Mutating a minibinder against a MarR family transcriptional regulator

The binder covers a largely helical surface of its target, a MarR family DNA-binding transcriptional regulator from Sphingomonadaceae. Leucine, methionine and tryptophan side chains form a nonpolar patch there, alongside an arginine-rich helix and a loop bearing phenylalanines. The binder is a helical protein of 63 residues.

Target sequence: MILASSREARDRPRDRERLARIMLRSRERRKHSFPSVTFGEPGWDMILQLYVAYCAGEVIDVSGLCGCTGVSKTTALRHLDRLAAQQLVERLDDSADGRRIFVQPSKTLLEQTEQWLDAASLSLDIESS

Starting binder sequence: SKRETIRALRAEQEELMAKVASPEVMKALMKATGWSYQEVELALDLMFEKPFEQIDKLEAELQ

A model of the two together, with the target as the first chain:
């Protein structure tokens, strides 16, 4: 039995971000290719967008996050409200003079997203072998 | 022309992606694998990542 490599442990966070970005690119391609078709899971889109922004050290405001879902702003806000009610995201007021509201993932959401990505990666590896 | 060829390749990949990710195919794959919808979606996304990456690279080289 080959010992688990230190490369696998070192690469796990990179693998998570890479998988999340692949999923987002594919979802964006489908939305671009079929603009009359409503794809989806706006909540999952939001979770992936927040995760990728977190990995990149970037912030997203409410308007940007809602715009990434491909549904109406009213529908997107309803999904965002649901995530916030479950304490999976936090809304942060812009400083001093802004009316922007930023959104960040909670620690719980980050942990659940990473657990999901890790489990999915293992499932795909088992299938491939 | 190279532009027309790249457009045709992209359109072909988009059509294949739509067929493979149809609700009927997704349900069948979920049943066959025992995976959740999102796990099947990720597997399909990985299958299409390289073809689309290659097409994007070719398109960027024309600009």
């Amino acid at each position: 039995m080959i010992l688990a490599s230190s490369r696998e442990a070192r690469d796990r966070p990179r693998d998570r971000e890479r998988l999340a970005r692949i999923m987002l690119r594919s979802r964006e391609r489908r939305k671009h290719s079929f603009p009359s078709v409503t794809f989806g899971e706006p909540g999952w889109d939001m979770i992936l967008q927040l995760y990728v922004a977190y990995c990149a050290g970037e912030v997203i405001d409410v308007s940007g996050l809602c715009g990434c879902t491909g549904v109406s702003k009213t529908t997107a806000l309803r999904h965002l409200d649901r995530l916030a009610a479950q304490q999976l995201v936090e809304r942060l007021d812009d400083s001093a003079d802004g009316r922007r509201i930023f959104v960040q993932p909670s620690k719980t959401l980050l942990e659940q997203t990473e657990q999901w990505l890790d489990a999915a990666s293992l499932s795909l590896d088992i299938e491939s072998s | 022309s190279k532009r027309e060829t790249i457009r045709a390749l992209r359109a072909e990949q988009e059509e294949l992606m739509a067929k493979v990710a149809s609700p009927e195919v997704m349900k069948a794959l979920m049943k066959a694998t025992g995976w959740s919808y999102q796990e099947v979606e990720l597997a399909l996304d990985l299958m299409f990542e390289k073809p689309f990456e290659q097409i994007d690279k070719l398109e960027a080289e024309l600009q």

All structures and binding outcomes here are computed predictions, with no experimental measurement behind them. Each mutation is made in the binder and judged against the best design so far, called the current lead.

Mutant 1. D45L replaces an aspartate on helix 3 that hydrogen-bonds to target S26 and forms a salt bridge with target R30. The mutant underperforms in silico and is set aside. No reliable bound arrangement emerges, plausibly because leucine can neither accept the hydrogen bond nor balance the arginine's charge.

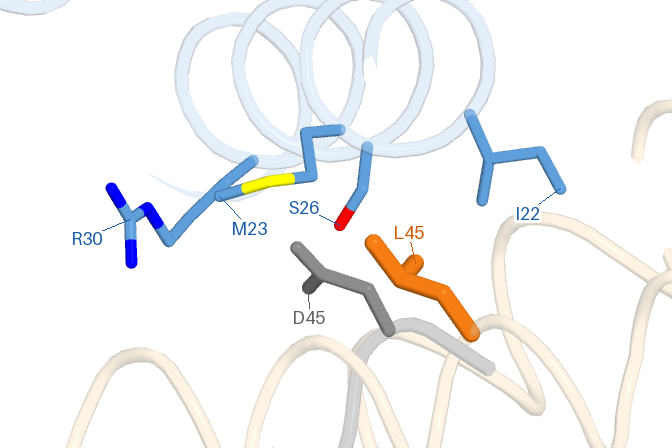
D45L is shown with the old side chain in gray, the new one in orange, and target I22, M23, S26 and R30 in blue. In every panel, a dashed line is a polar contact in that particular model; the text goes by what most predictions agree on, which may be fewer bonds.

Mutant 2. Q38N shortens a helix 3 glutamine that hydrogen-bonds to target E41 and rests against target W44 and W116. Binding is predicted to be weaker, so glutamine stays. The mutant's placement is uncertain, but an amide held one methylene closer to the backbone may fall short of these partners.

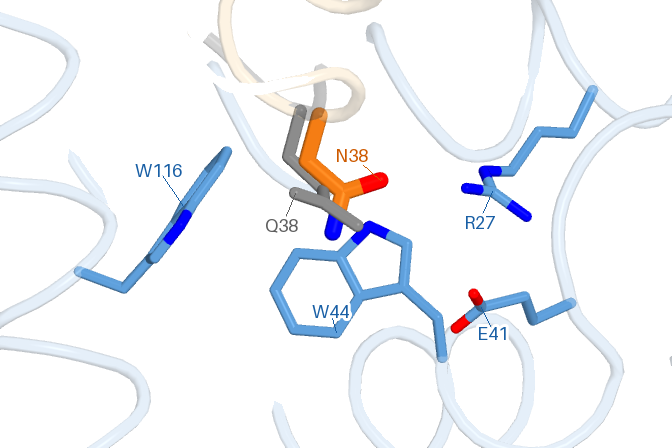
Q38N is shown with target R27, E41, W44 and W116.

Mutant 3. E39L changes a helix 3 glutamate that lies against target A120. This mutant outperforms the starting design in silico and becomes the current lead. Leucine keeps that contact and also reaches target L124, suggesting that a hydrocarbon side chain suits this nonpolar spot better than a carboxylate does.

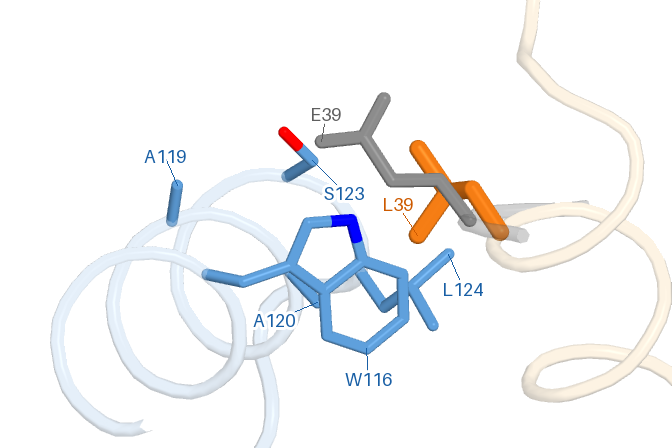
E39L appears beside target W116, A120, S123 and L124.

Mutant 4. A18K puts lysine in place of a helix 1 alanine that touches target F34. Predicted binding is essentially unchanged, and the mutation is not kept. Lysine meets target S33 as well as F34, so an added contact need not bring an advantage.

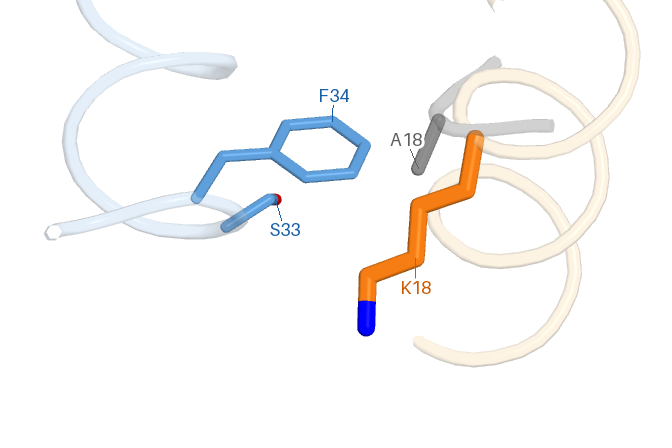
A18K is drawn with target S33 and F34.

Mutant 5. Q54M alters a helix 3 glutamine with no persistent target contact. The mutant performs on a par with the current lead in silico, and the lead stands. Methionine finds no lasting partner either, which probably explains the indifference.

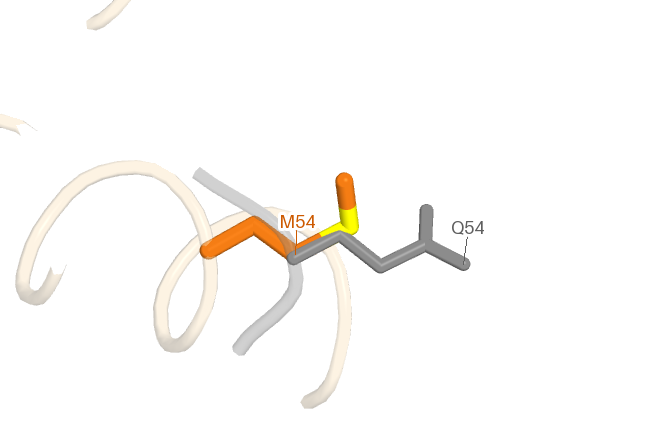
Q54M is shown with no target residue near enough to draw.

Mutant 6. E49W replaces a helix 3 glutamate that sits against target I22 and, in the starting model, also pairs with target R25. The mutant is predicted to bind far more weakly and is dropped. It cannot be placed on the target with confidence. The bulky, neutral indole may fit poorly at a site flanked by arginines.

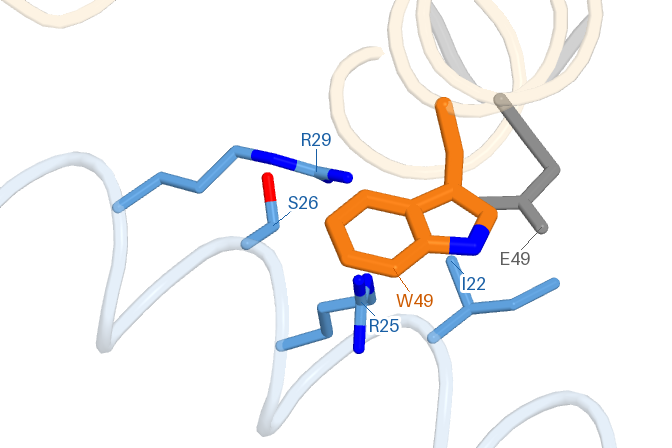
E49W is overlaid on the earlier design's pose beside target I22, R25, S26 and R29.

Mutant 7. E41K reverses the charge of binder E41, a helix 3 residue salt-bridged to target R27 and R30. It underperforms by a wide margin in silico, leaving the current lead in place. The modelled complex is unreliable, but a likely cause is that attraction to the arginines turns into repulsion.

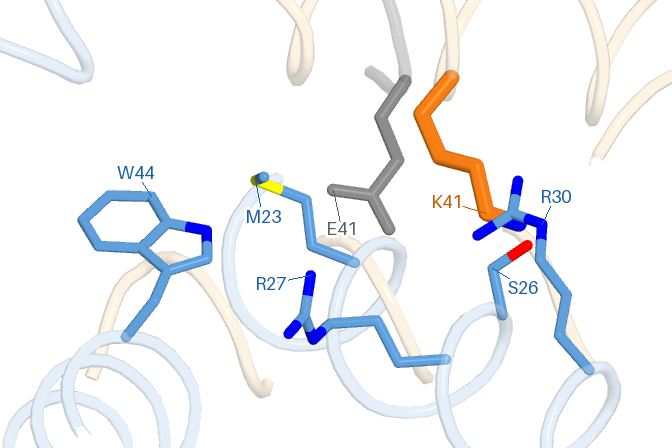
Binder E41K is laid onto the earlier pose near target R27, R30 and W44.

Mutant 8. Q38F exchanges the glutamine that contacts target E41, W44 and W116 for an aromatic residue. Predicted binding falls sharply, and glutamine is retained. No well-defined complex results. Although tryptophans might seem good neighbours for a ring, phenylalanine adds bulk and cannot donate the hydrogen bond. Together with Q38N, this suggests that both reach and polarity matter.

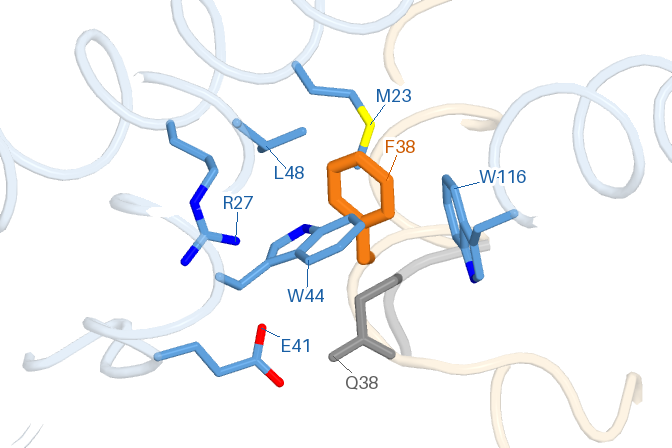
Q38F is superimposed on the earlier pose among target M23, E41, W44 and W116.

Mutant 9. E41R substitutes arginine for the binder glutamate paired with target R27 and R30. Much weaker binding is predicted, so the mutation is discarded. The binder's position is again uncertain, and the agreement with lysine points to positive charge as the shared problem.

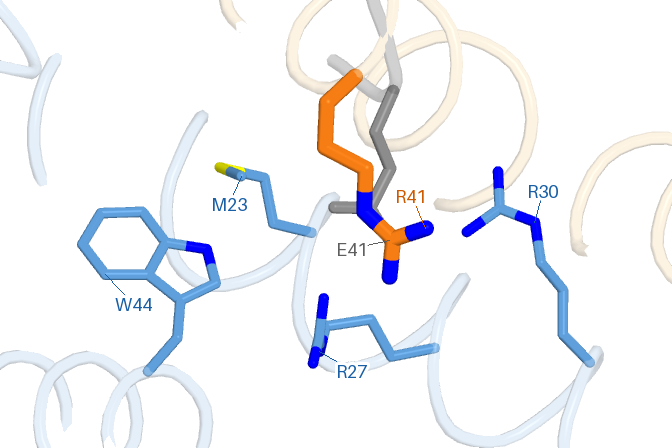
Binder E41R is overlaid on the earlier pose with target M23, R27, R30 and W44.

Mutant 10. L46I moves the branch point of a helix 3 leucine that touches target L19 and I126. In silico the change makes little difference, and leucine stays. Isoleucine keeps only the contact with target I126, which suggests some tolerance in the packing here.

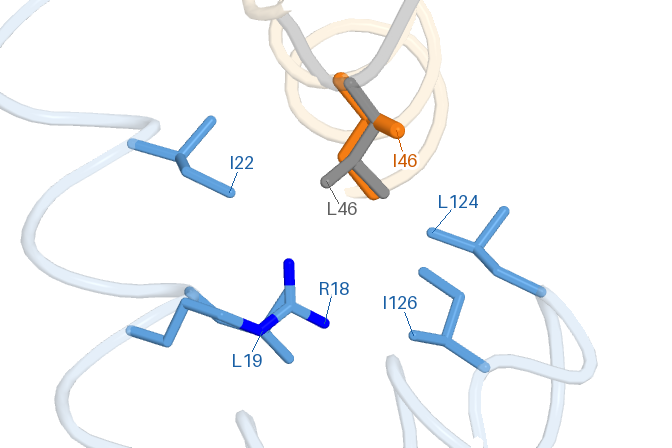
L46I appears with target L19, I22, L124 and I126.

Mutant 11. M17D introduces an acid on helix 1, where methionine leans on target R29. The mutant is predicted to bind more tightly, making M17D+E39L the current lead. Aspartate lies against target R30 and forms a salt bridge with it, probably complementing this basic surface better than neutral methionine does.

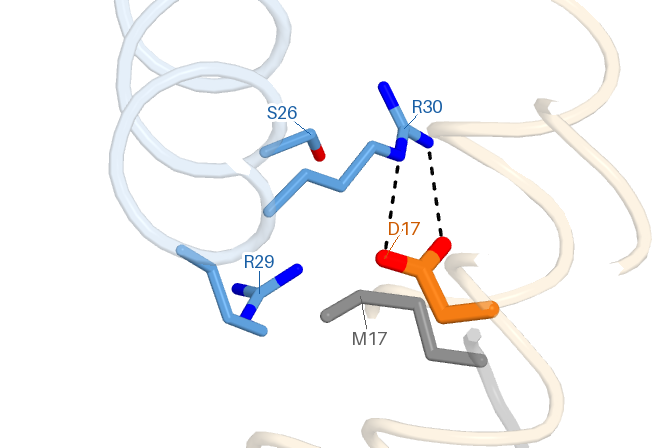
M17D is shown beside target S26, R29 and R30.

Mutant 12. E14F replaces a helix 1 glutamate that contacts target S33. It underperforms the current lead in silico and is not adopted. The ring settles against target R29 instead, a contact that may not repay the loss of negative charge near the arginines.

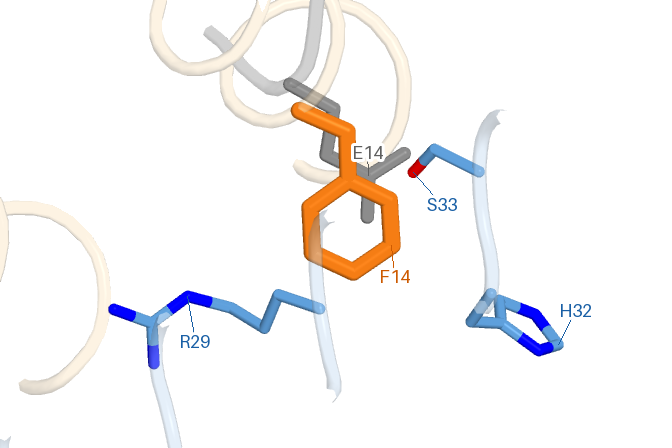
E14F is drawn with target R29, H32 and S33.

Mutant 13. F48Y adds a hydroxyl to a helix 3 phenylalanine that has no consistent target contact in the current lead. The prediction is for far weaker binding, so phenylalanine remains. Tyrosine also lacks a regular partner, and the contacts do not explain the result. Disturbed packing within the binder is one possibility.

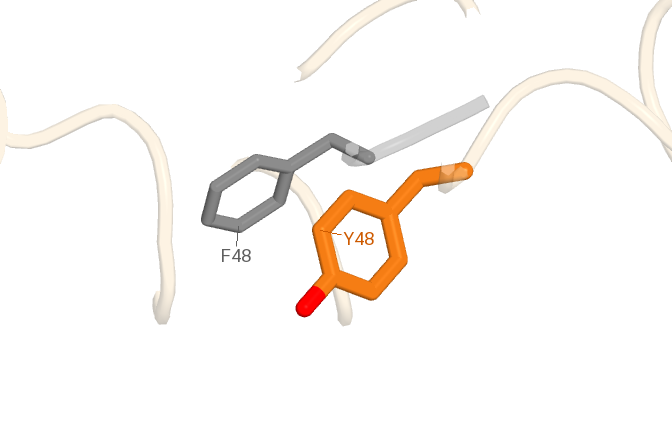
F48Y is shown without target residues, as none lies close enough.

Mutant 14. F52Q puts a polar amide in place of a helix 3 ring that rests on target R29. The mutant strongly outperforms in silico, and M17D+E39L+F52Q becomes the current lead. Glutamine itself makes no stable target contact, but the interface changes elsewhere. Binder D17 and A21 gain contact with target F34, and binder V20 with target R30. Meanwhile binder A18, A21 and L42 lose touch with target F34, R30 and L19, respectively. The benefit may therefore be indirect, with removal of the ring letting helix 1 sit more favorably.

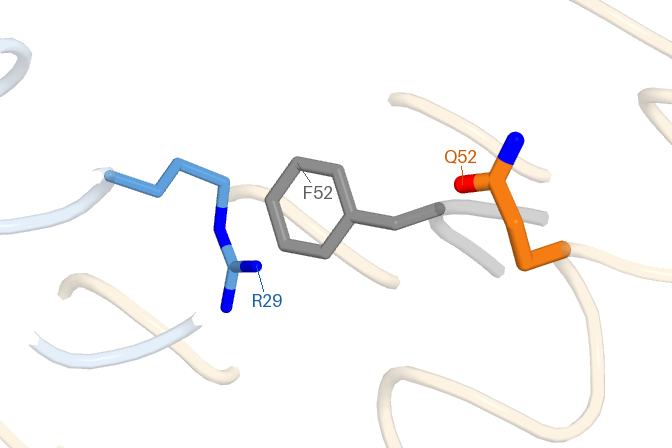
F52Q appears with target R29.

Mutant 15. L42M changes a helix 3 leucine nestled against target M23, W116 and L124. Predicted binding weakens, and the current lead is unchanged. Methionine keeps these neighbours and adds target L19 and A120, so lost contacts cannot be the reason. Its flexible chain may cost more to order, or fill the space less snugly.

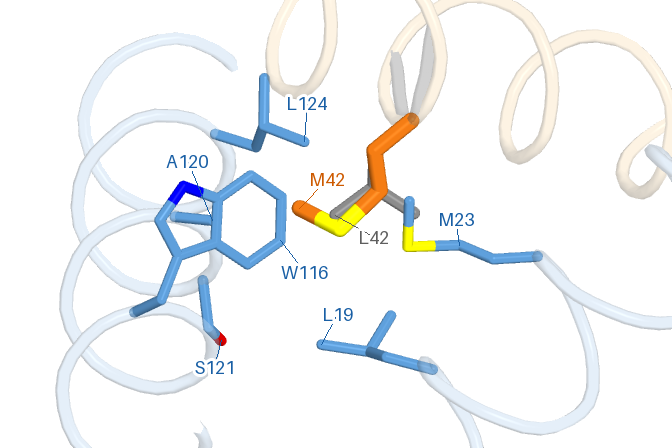
L42M is shown among target L19, M23, W116, A120 and L124.

Mutant 16. A21F enlarges a helix 1 alanine that now touches target F34 and F39. This mutant underperforms heavily in silico and is set aside. Modelling yields no trustworthy placement. Where a methyl group already reaches the target's rings, there is probably no room for another ring.

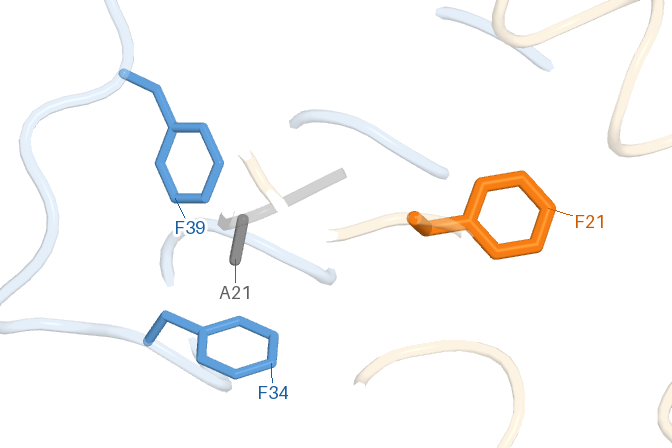
A21F is laid onto the earlier pose next to target F34 and F39.

Mutant 17. E41D shortens the binder glutamate that lies along target R27 and pairs with target R27 and R30. It is predicted to bind more weakly, so glutamate is kept. The salt bridges survive, and binder Y37 gains a contact with target E41. However, aspartate loses the packing against target R27 and sits near the like charge of target E41. The position appears to need length as well as negative charge.

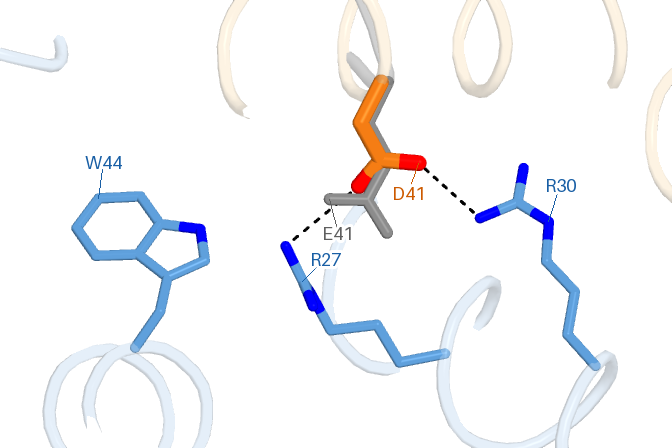
Binder E41D is drawn with target R27, R30 and W44.

Mutant 18. W35K replaces a loop tryptophan that touches target L124. Computed binding stays about level, and the mutation is not carried forward. Lysine hydrogen-bonds to target S123 and forms a salt bridge with target E127, so polar interactions may offset the lost nonpolar contact.

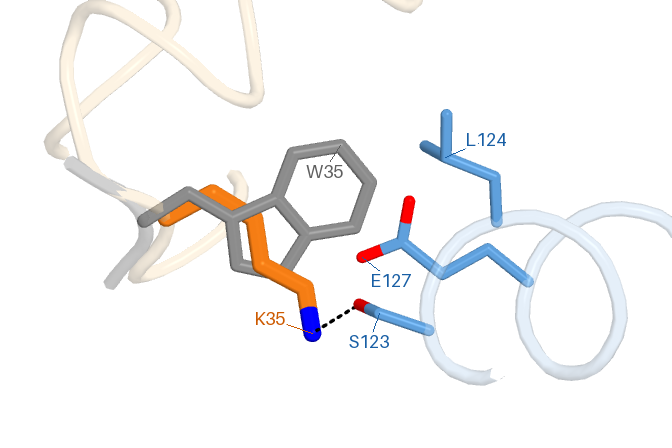
W35K appears beside target S123, L124 and E127.

The best design overall is M17D+E39L+F52Q. It far outperforms the starting design in silico, and its interface is modelled with confidence.

Final binder sequence: SKRETIRALRAEQEELDAKVASPEVMKALMKATGWSYQLVELALDLMFEKPQEQIDKLEAELQ

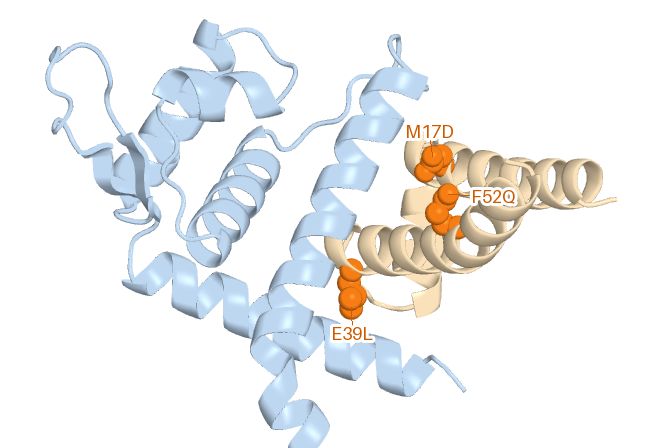
The whole final complex shows the target in pale blue and the binder in pale orange, with side chains that differ from the start as orange spheres.

Against this target, the predictions favor acids facing the arginine-rich helix. Binder D17 pairs with target R29 and R30, binder E41 with target R27 and R30, binder D45 with target R30, and binder E49 with target R25. For the nonpolar patch around target M23, W116, A120 and L124, they favor leucines at binder positions 39 and 42, with A43 and L46 extending the packing. They also favor glutamine at binder position 38 to reach target E41, a small alanine at 21 against the target's loop phenylalanines, and glutamine over phenylalanine at 52. Binder F48, which touches target R29 in the final model, is best left as phenylalanine.

In the binder, the predictions argue against a positive charge or a shorter acid at 41, hydrophobic replacements for the acids at 14, 45 and 49, a ring at 21 or 38, a shorter amide at 38, and methionine at 42. Positions 18, 35, 46 and 54 tolerate the substitutions tried, with no clear predicted gain.